# Fitting a two-helix minibinder to a bacterial DUF4143 domain

The surface this binder covers belongs to a bacterial DUF4143 domain-containing protein. It runs from a strand and loops near the start of the chain, across helices bearing greasy and polar side chains, to a patch of tyrosine, arginine and histidine. An 81-residue minibinder lies against it with two helices.

Target: MNYLKEPYLFFYLPRYNNKLKLMQKAPQKVYIIDNGFVTAQAFNLSDNYGRLLENQVFIELLRRAYNTEQTLFYYMSRNGKEVDFVLRNGTSINCLIQVCYDLSSKKTEDREVNSLIECAEELKCTNLIIISRHENRIISKKAHNIKVIPISEF

Starting binder: HKKKKEDEDEFEEELKSLKKRLAKALKNLRKIYKEYQEIAKKDPNSPEGQKKLRKLLDKYAKTLKEFLKLLIEYEEVEEKQ

Co-folded model of the target and the binder:
Amino acid sequence: MNYLKEPYLFFYLPRYNNKLKLMQKAPQKVYIIDNGFVTAQAFNLSDNYGRLLENQVFIELLRRAYNTEQTLFYYMSRNGKEVDFVLRNGTSINCLIQVCYDLSSKKTEDREVNSLIECAEELKCTNLIIISRHENRIISKKAHNIKVIPISEF
Amino acid sequence: HKKKKEDEDEFEEELKSLKKRLAKALKNLRKIYKEYQEIAKKDPNSPEGQKKLRKLLDKYAKTLKEFLKLLIEYEEVEEKQ
């Protein structure tokens, strides 16, 4: 397997669980340092900007010295709701980050906000962020405040 | 007629400029990737190697962010036509 011989080019993002055995059993997400192939494909096909945005957020978190061993995870709630990035400091969860390229649809906004809130309640985290293509606002729902920020400000 | 042609010329120049910047950013991403790959193979674990990898990761993240910003701008200009 050629990619197994290229260290520092592949990153495996684990699912957060405070029980180590359960974390080790959960599937991992794979992120790569892209050689420009995925970015060229997204531009030529006018699709999948969401994956490109999520990849940018992952790489930026690595640049900020987060790591997939101790401080950076994804999460899935008991009801199957997902949040893209969980930032941990020691034993506490400091931030949850959801990536959503386009929040213009109320259906999409409600889905992303509800997933983020459910995960936030399970993880006892109050610092909630959605990263989007250009929106800059605060969503207040069910006693939670969610910062929606554009990628240019992240 | 003159006003309409000037508007079309302005959109065309903006798209042309954005395409050039997108192509340059993509070329830079590929160049950074190659350098990153070489250091990761040759000397990833020394203090010097780690410093180089961190600098290249910083450049990669900034260039990818610029590419995304340009892509969003390109999409917005196309929607206005």

All structures and binding outcomes here come from computer prediction, not from laboratory measurement. Every change is in the binder, and each mutant is built on and compared with the incumbent, the best design so far.

## 1. Three charges and a ring

How does Arg30Glu + Tyr33Trp + Lys65Glu + Ile72Lys affect recognition of the target? Predicted recognition suffers badly.

In the starting binder, Tyr33 rests against target Leu9 and Ile33, Lys65 hydrogen-bonds to the backbone of target Ser152 and Phe154, and Ile72 meets target Tyr101 and Arg133. The mutant has no reliable placement, so no single change can be blamed.

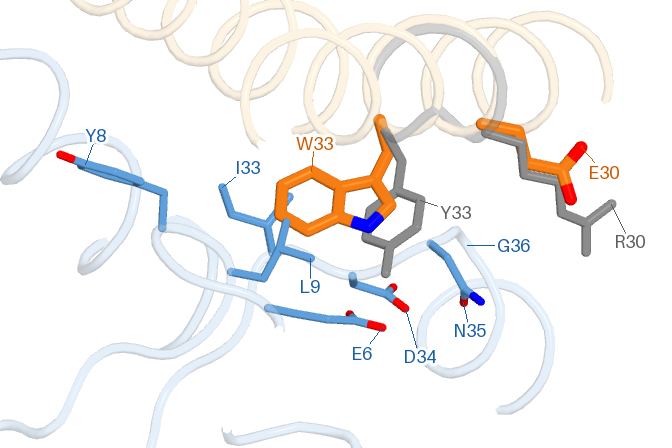
Tyr33Trp and Arg30Glu, laid onto the earlier pose near target Leu9, Ile33 and Asn35, with old side chains gray, new ones orange and target residues blue. Throughout, dashed lines are the polar contacts of just the one model drawn; the description keeps to bonds found in a majority of the models.

## 2. Along the second helix

Would Arg54Leu + Asp58Ser + Ala61Arg + Leu71Asn help or hurt the interaction? It is predicted to hurt greatly.

Again, no dependable pose emerges. Binder Ala61 sits against target Arg63, where another arginine could bring crowding and repulsion. The mutant also removes Asp58's salt bridge to that residue and makes Leu71, a partner of target Phe43 and Tyr49, polar.

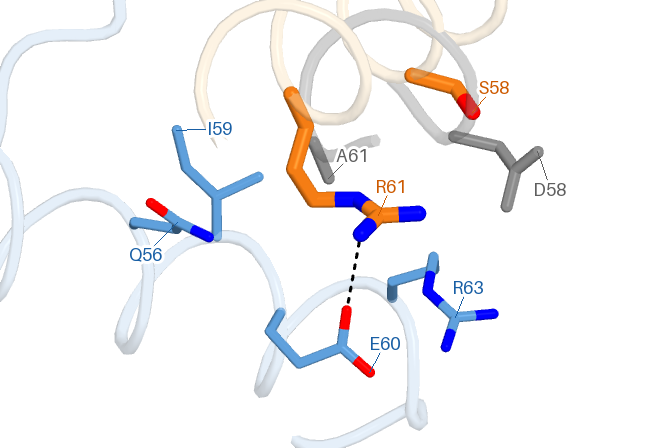
Ala61Arg and Asp58Ser near target Gln56, Glu60 and Arg63.

## 3. Positions 26, 48, 54 and 57

Is Leu26Ala + Glu48Lys + Arg54Gln + Leu57Ile worth synthesizing for tighter binding? No, it is predicted to bind worse.

Shortening binder Leu26 removes its packing against target Gly36, Thr39 and Ala40. Ile57 still reaches target Leu62, while positions 48 and 54 make little or no contact either way. The pose shifts and binder Tyr36 loses target Tyr8, suggesting a less secure first helix.

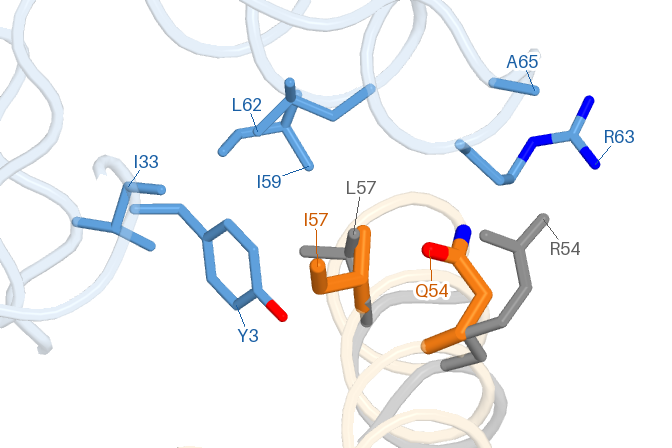
Leu57Ile and Arg54Gln near target Ile59, Leu62 and Arg63.

## 4. Two shorter side chains

Would Gln37Asn + Leu68Val be a gain or a loss for binding? A predicted gain, and this mutant becomes the incumbent.

On the second helix, Val68 keeps target Leu52 and Gln56 but gives up Leu53. On the first, Asn37 only grazes target Leu9, where glutamine packed. Binder Leu29 and Arg30 gain hydrogen bonds to target Asn35 and Thr39, respectively, so the smaller residues may let the helices settle differently.

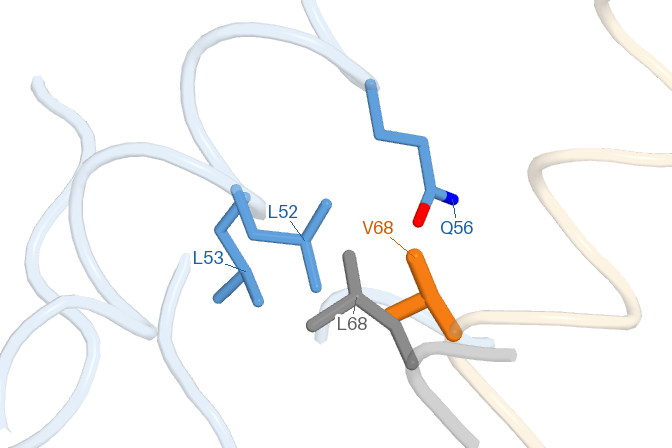
Leu68Val beside target Leu52, Leu53 and Gln56.

## 5. An amide and an acid

Does Leu64Asn + Glu75Asp tend to improve or spoil binding? In the prediction it seems to do neither, so the incumbent stays.

Binder Asn64 trades leucine's packing on target Gln56 and Ile59 for a hydrogen bond to Gln56. Asp75, though shorter than glutamate, preserves the hydrogen bond to target Tyr101 and the salt bridge to Arg133.

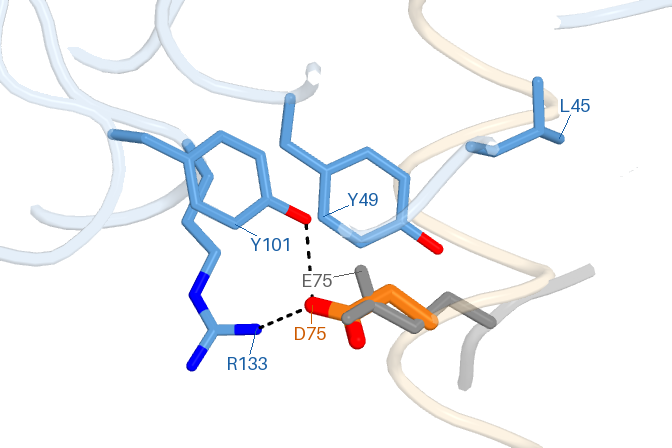
Glu75Asp among target Tyr49, Tyr101 and Arg133.

## 6. Positions 64 and 75 again

Is binding diminished in Leu64Asp + Glu75Trp? Yes, predicted binding is sharply diminished.

Binder Asp64 scarcely reaches target Gln56. Trp75 lies against target Ala42, Asn48, Tyr49 and Leu52, abandoning the polar links to Tyr101 and Arg133. That new packing apparently cannot compensate, although placing a charge at 64 may also be costly.

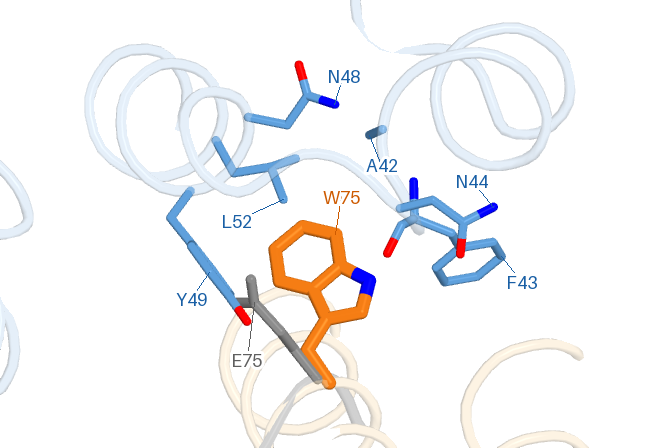
Glu75Trp near target Ala42, Asn48, Tyr49 and Leu52, with the old binder laid onto the new pose.

## 7. Rearranging charges

What does Ala40Lys + Asp58Ser + Lys69Leu + Glu76Asp do to recognition? Modelled recognition improves, and all four changes enter the incumbent.

Binder Asp76 hydrogen-bonds to target His134, as glutamate did, and adds a salt bridge to Arg133. Leu69 packs against target Ser152, where the incumbent's lysine had no lasting contact. These gains plausibly outweigh losing position 40's contact with target Tyr8 and position 58's salt bridge to Arg63.

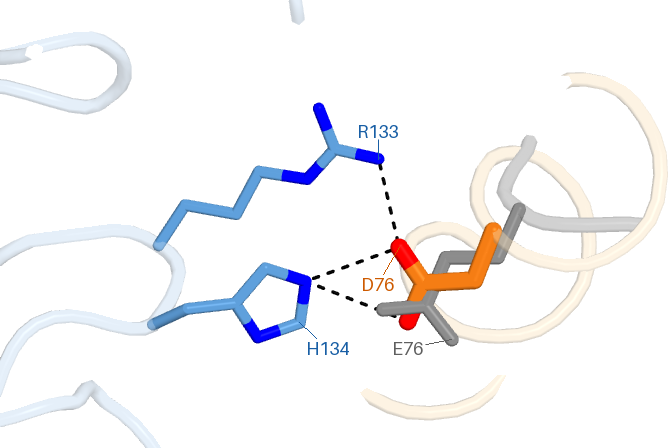
Glu76Asp beside target Arg133 and His134.

## 8. A pair of aromatics

Would Leu71Trp + Glu75Tyr help or hurt? The prediction is that it hurts severely.

Binder Trp71 reaches target Ala42, Leu45, Tyr49 and Leu52, far more than leucine touched. Tyr75, however, keeps only target Tyr49 and loses Tyr101 and Arg133. As in mutant 6, a ring replacing this acid accompanies a large loss, suggesting that the site prefers a carboxylate.

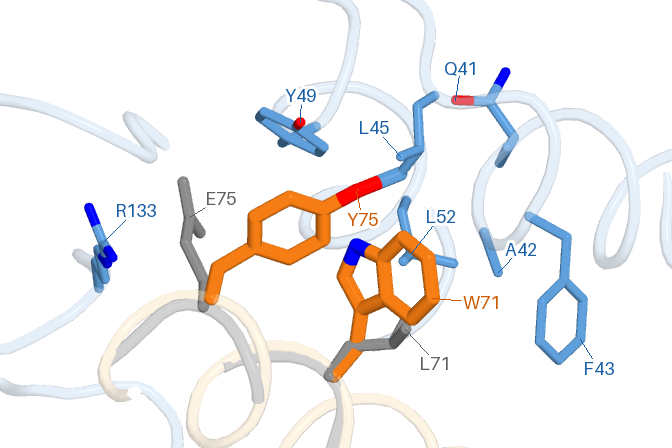
Leu71Trp and Glu75Tyr near target Ala42, Tyr49, Leu52 and Arg133.

## 9. Positions 29, 40, 60 and 71

Would Leu29Gln + Lys40Arg + Tyr60His + Leu71Phe be worth making? No, its expected binding is much worse.

Binder His60 gains a hydrogen bond to the backbone of target Ile33 but loses tyrosine's packing on Ile59. Arg40 reaches target Leu9, Phe71 spreads onto target Ala42 and Phe43, and Gln29 stays marginal. With so much added contact, the interface offers no clear explanation for the drop.

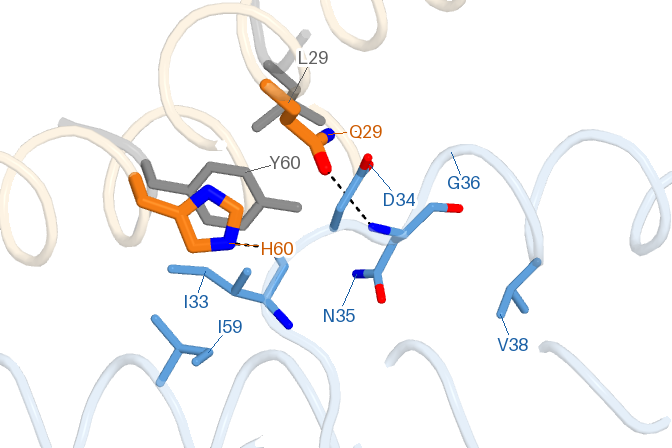
Tyr60His and Leu29Gln near target Ile33, Asn35 and Ile59.

## 10. Within the first helix

Is Leu29Gln + Tyr33Phe a gain or a loss? A computed loss.

Binder Phe33 keeps tyrosine's partners and adds target Pro7 and Tyr8, while position 29 hardly meets the target in either design. The contacts do not account for the result. Gln29, shared with mutant 9, might weaken the binder's own packing.

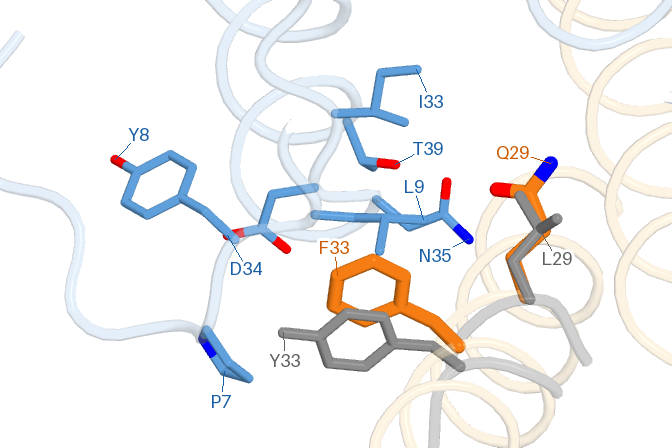
Tyr33Phe and Leu29Gln near target Pro7, Tyr8, Leu9 and Thr39.

## 11. Replacing two tyrosines

Does Tyr33Leu + Tyr74Glu improve or spoil binding? It is predicted to improve it, making this the new incumbent.

Binder Leu33 releases target Ile33, keeps Leu9 and Asp34, and adds Pro7 and Tyr8. Binder Asn37 gains a hydrogen bond to target Tyr8's backbone, and Leu57 reaches target Leu9. A compact hydrophobe may seat this region better than a ring. Position 74 makes no stable contact before or after, though an indirect effect remains possible.

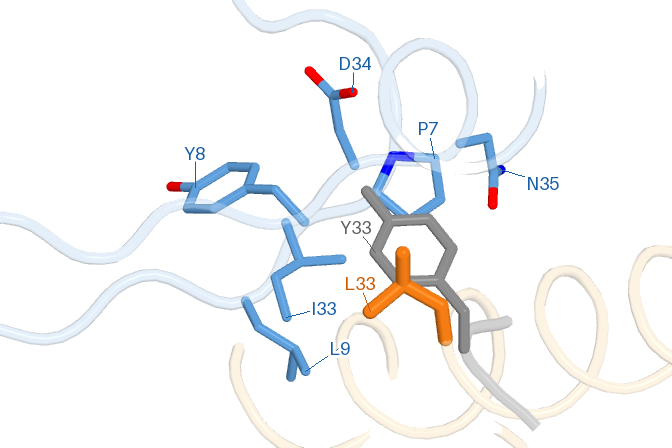
Tyr33Leu among target Pro7, Tyr8, Leu9 and Asp34.

## 12. Positions 33 and 74

Does Leu33Ala + Glu74Trp diminish binding? Yes, according to the prediction.

Binder Ala33 only brushes target Leu9 and Ile33, and Leu57 loses its hold on target Leu9. Trp74, like the glutamate before it, finds no steady partner. The missing leucine is the likelier cause, since a methyl group cannot fill the same space.

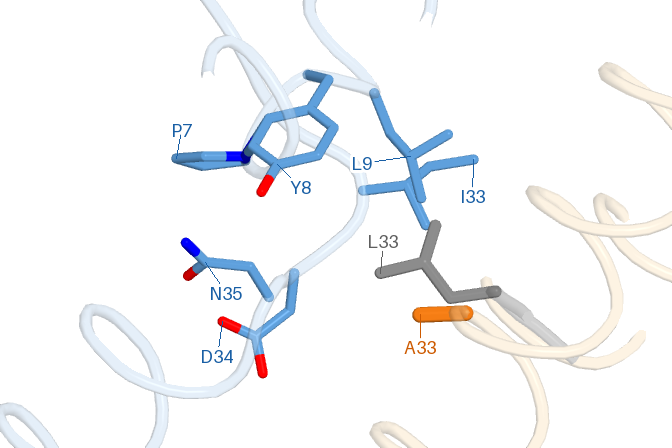
Leu33Ala near target Pro7, Tyr8 and Leu9.

## 13. Positions 33 and 75

How well does Leu33Ala + Glu75Asp recognize the target? Predicted recognition suffers.

Binder Asp75 retains its bonds to target Tyr101 and Arg133. Ala33 again gives up leucine's packing, and binder Leu57 and Tyr60 both lose target Leu9. Two losses sharing the alanine strengthen the inference that position 33 needs some hydrophobic bulk.

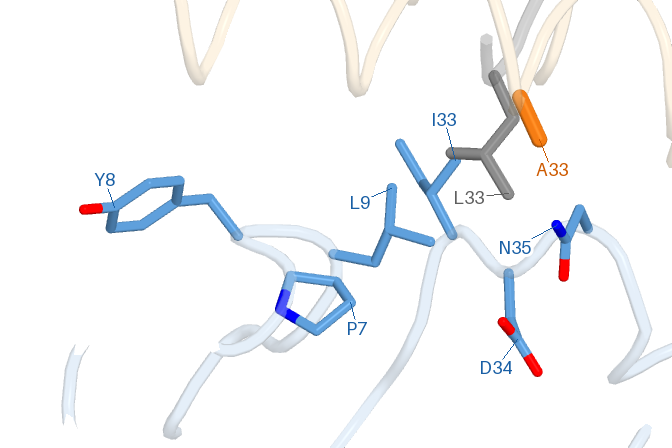
Leu33Ala near target Leu9, Ile33, Asp34 and Asn35.

## 14. Charges at 65 and 72

Would Lys65Glu + Ile72Lys help or hurt the interaction? It is expected to hurt enormously.

These two changes from mutant 1 are enough here to leave no trustworthy pose. Glutamate's side chain cannot donate the hydrogen bonds that binder Lys65 makes to the backbone of target Ser152 and Phe154. Lys72 replaces a hydrophobic partner of target Tyr101 with a positive charge near Arg133. Either or both could be responsible.

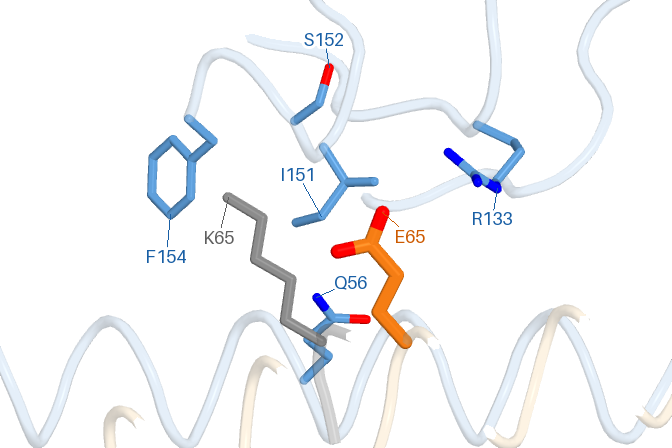
Lys65Glu near target Gln56, Ser152 and Phe154.

## 15. Positions 30 and 75

Is Arg30Ala + Glu75Asp worth synthesizing for a tighter grip? Probably not, as predicted binding looks unchanged.

Binder Ala30 loses arginine's hydrogen bond to target Thr39. Asp75 keeps its hydrogen bond to target Tyr101 but this time loses the Arg133 salt bridge. Neither lost link appears essential, perhaps partly because the incumbent also has Asp76 to pair with target Arg133.

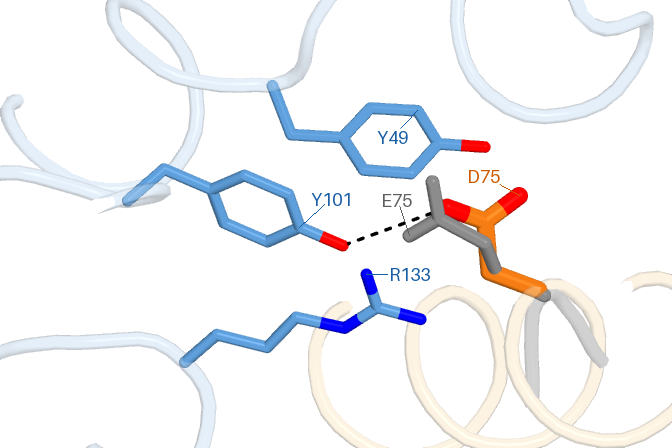
Glu75Asp near target Tyr49, Tyr101 and Arg133.

## 16. Moving an acid

Would Asn37Glu + Asp76Ser be a gain or a loss? A loss, in the model.

Binder Glu37 packs against target Pro7 and Tyr8 but lacks asparagine's hydrogen bond to the Tyr8 backbone. Ser76 keeps neither of aspartate's links to target Arg133 and His134. Polar bonds vanish at both ends of the interface, and either loss could matter.

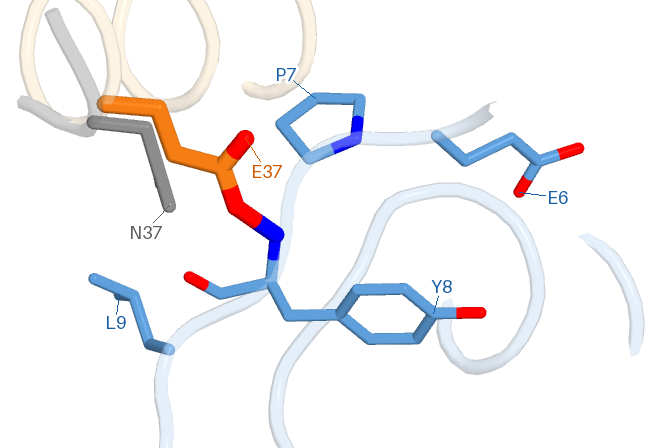
Asn37Glu beside target Pro7, Tyr8 and Leu9.

## 17. Methionine and histidine

Does Phe67Met + Asp76His tend to improve or spoil binding? The prediction says it spoils it.

Binder Met67 keeps target Val38 and exchanges Gln41 for Leu52. His76, like serine, fails to hold target Arg133 or His134. The repeated pattern suggests that this basic patch wants an acid, though Met67 may share the blame.

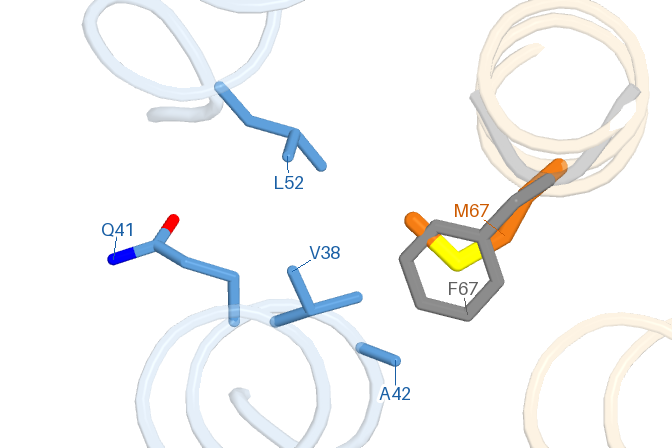
Phe67Met among target Val38, Gln41 and Leu52.

## 18. Positions 36, 37, 61 and 69

Is binding diminished in Tyr36Phe + Asn37Asp + Ala61Gly + Leu69Phe? Yes, it is predicted to weaken.

Binder Phe36 still meets target Leu9, but Asp37 loses the backbone hydrogen bond to target Tyr8, and Phe69 loses target Ser152. Gly61 retains little of alanine's packing on target Ile59 and Arg63, and may loosen the helix. Several small losses probably add up.

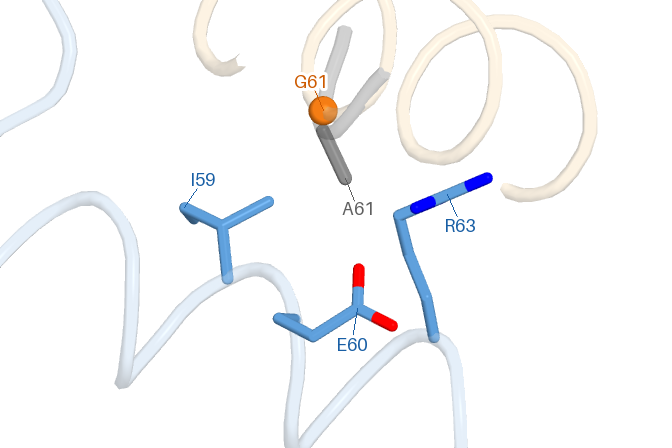
Ala61Gly near target Ile59, Glu60 and Arg63.

## What this target wants from a binder

The best design is mutant 11, carrying Tyr33Leu + Gln37Asn + Ala40Lys + Asp58Ser + Leu68Val + Lys69Leu + Tyr74Glu + Glu76Asp. Its modelled interface is confident, and its predicted binding is far better than the starting binder's.

Final binder: HKKKKEDEDEFEEELKSLKKRLAKALKNLRKILKEYNEIKKKDPNSPEGQKKLRKLLSKYAKTLKEFVLLLIEEEDVEEKQ

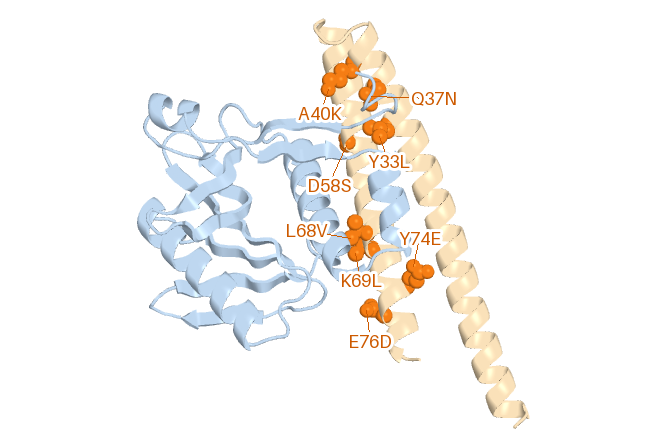
The final complex, with the target pale blue, the binder pale orange and side chains that differ from the start as orange spheres.

Because changes came in groups, each preference is an inference. On the binder's first helix, the predictions favor leucine at 26 against target Val38 and Thr39, leucine at 33 against target Pro7, Tyr8 and Leu9, and asparagine at 37 to bond with that loop's backbone.

On the second helix, they favor Tyr60 against target Leu9 and Ile33, a small Ala61 beside target Arg63, and Lys65 donating hydrogen bonds to the target's backbone. Aliphatic residues suit binder positions 68, 69 and 72, which face target Leu52, Ser152 and Tyr101, respectively. Acids at 75 and 76 suit target Tyr101, Arg133 and His134, with either length tolerated at 75.

The predictions disfavor alanine at binder position 33, acids at 37, rings at 71 or 75, losing the acid at 76, and above all pairing Glu65 with Lys72. Larger side chains that touch more of the target repeatedly fare worse here than modest ones that preserve its polar pairings.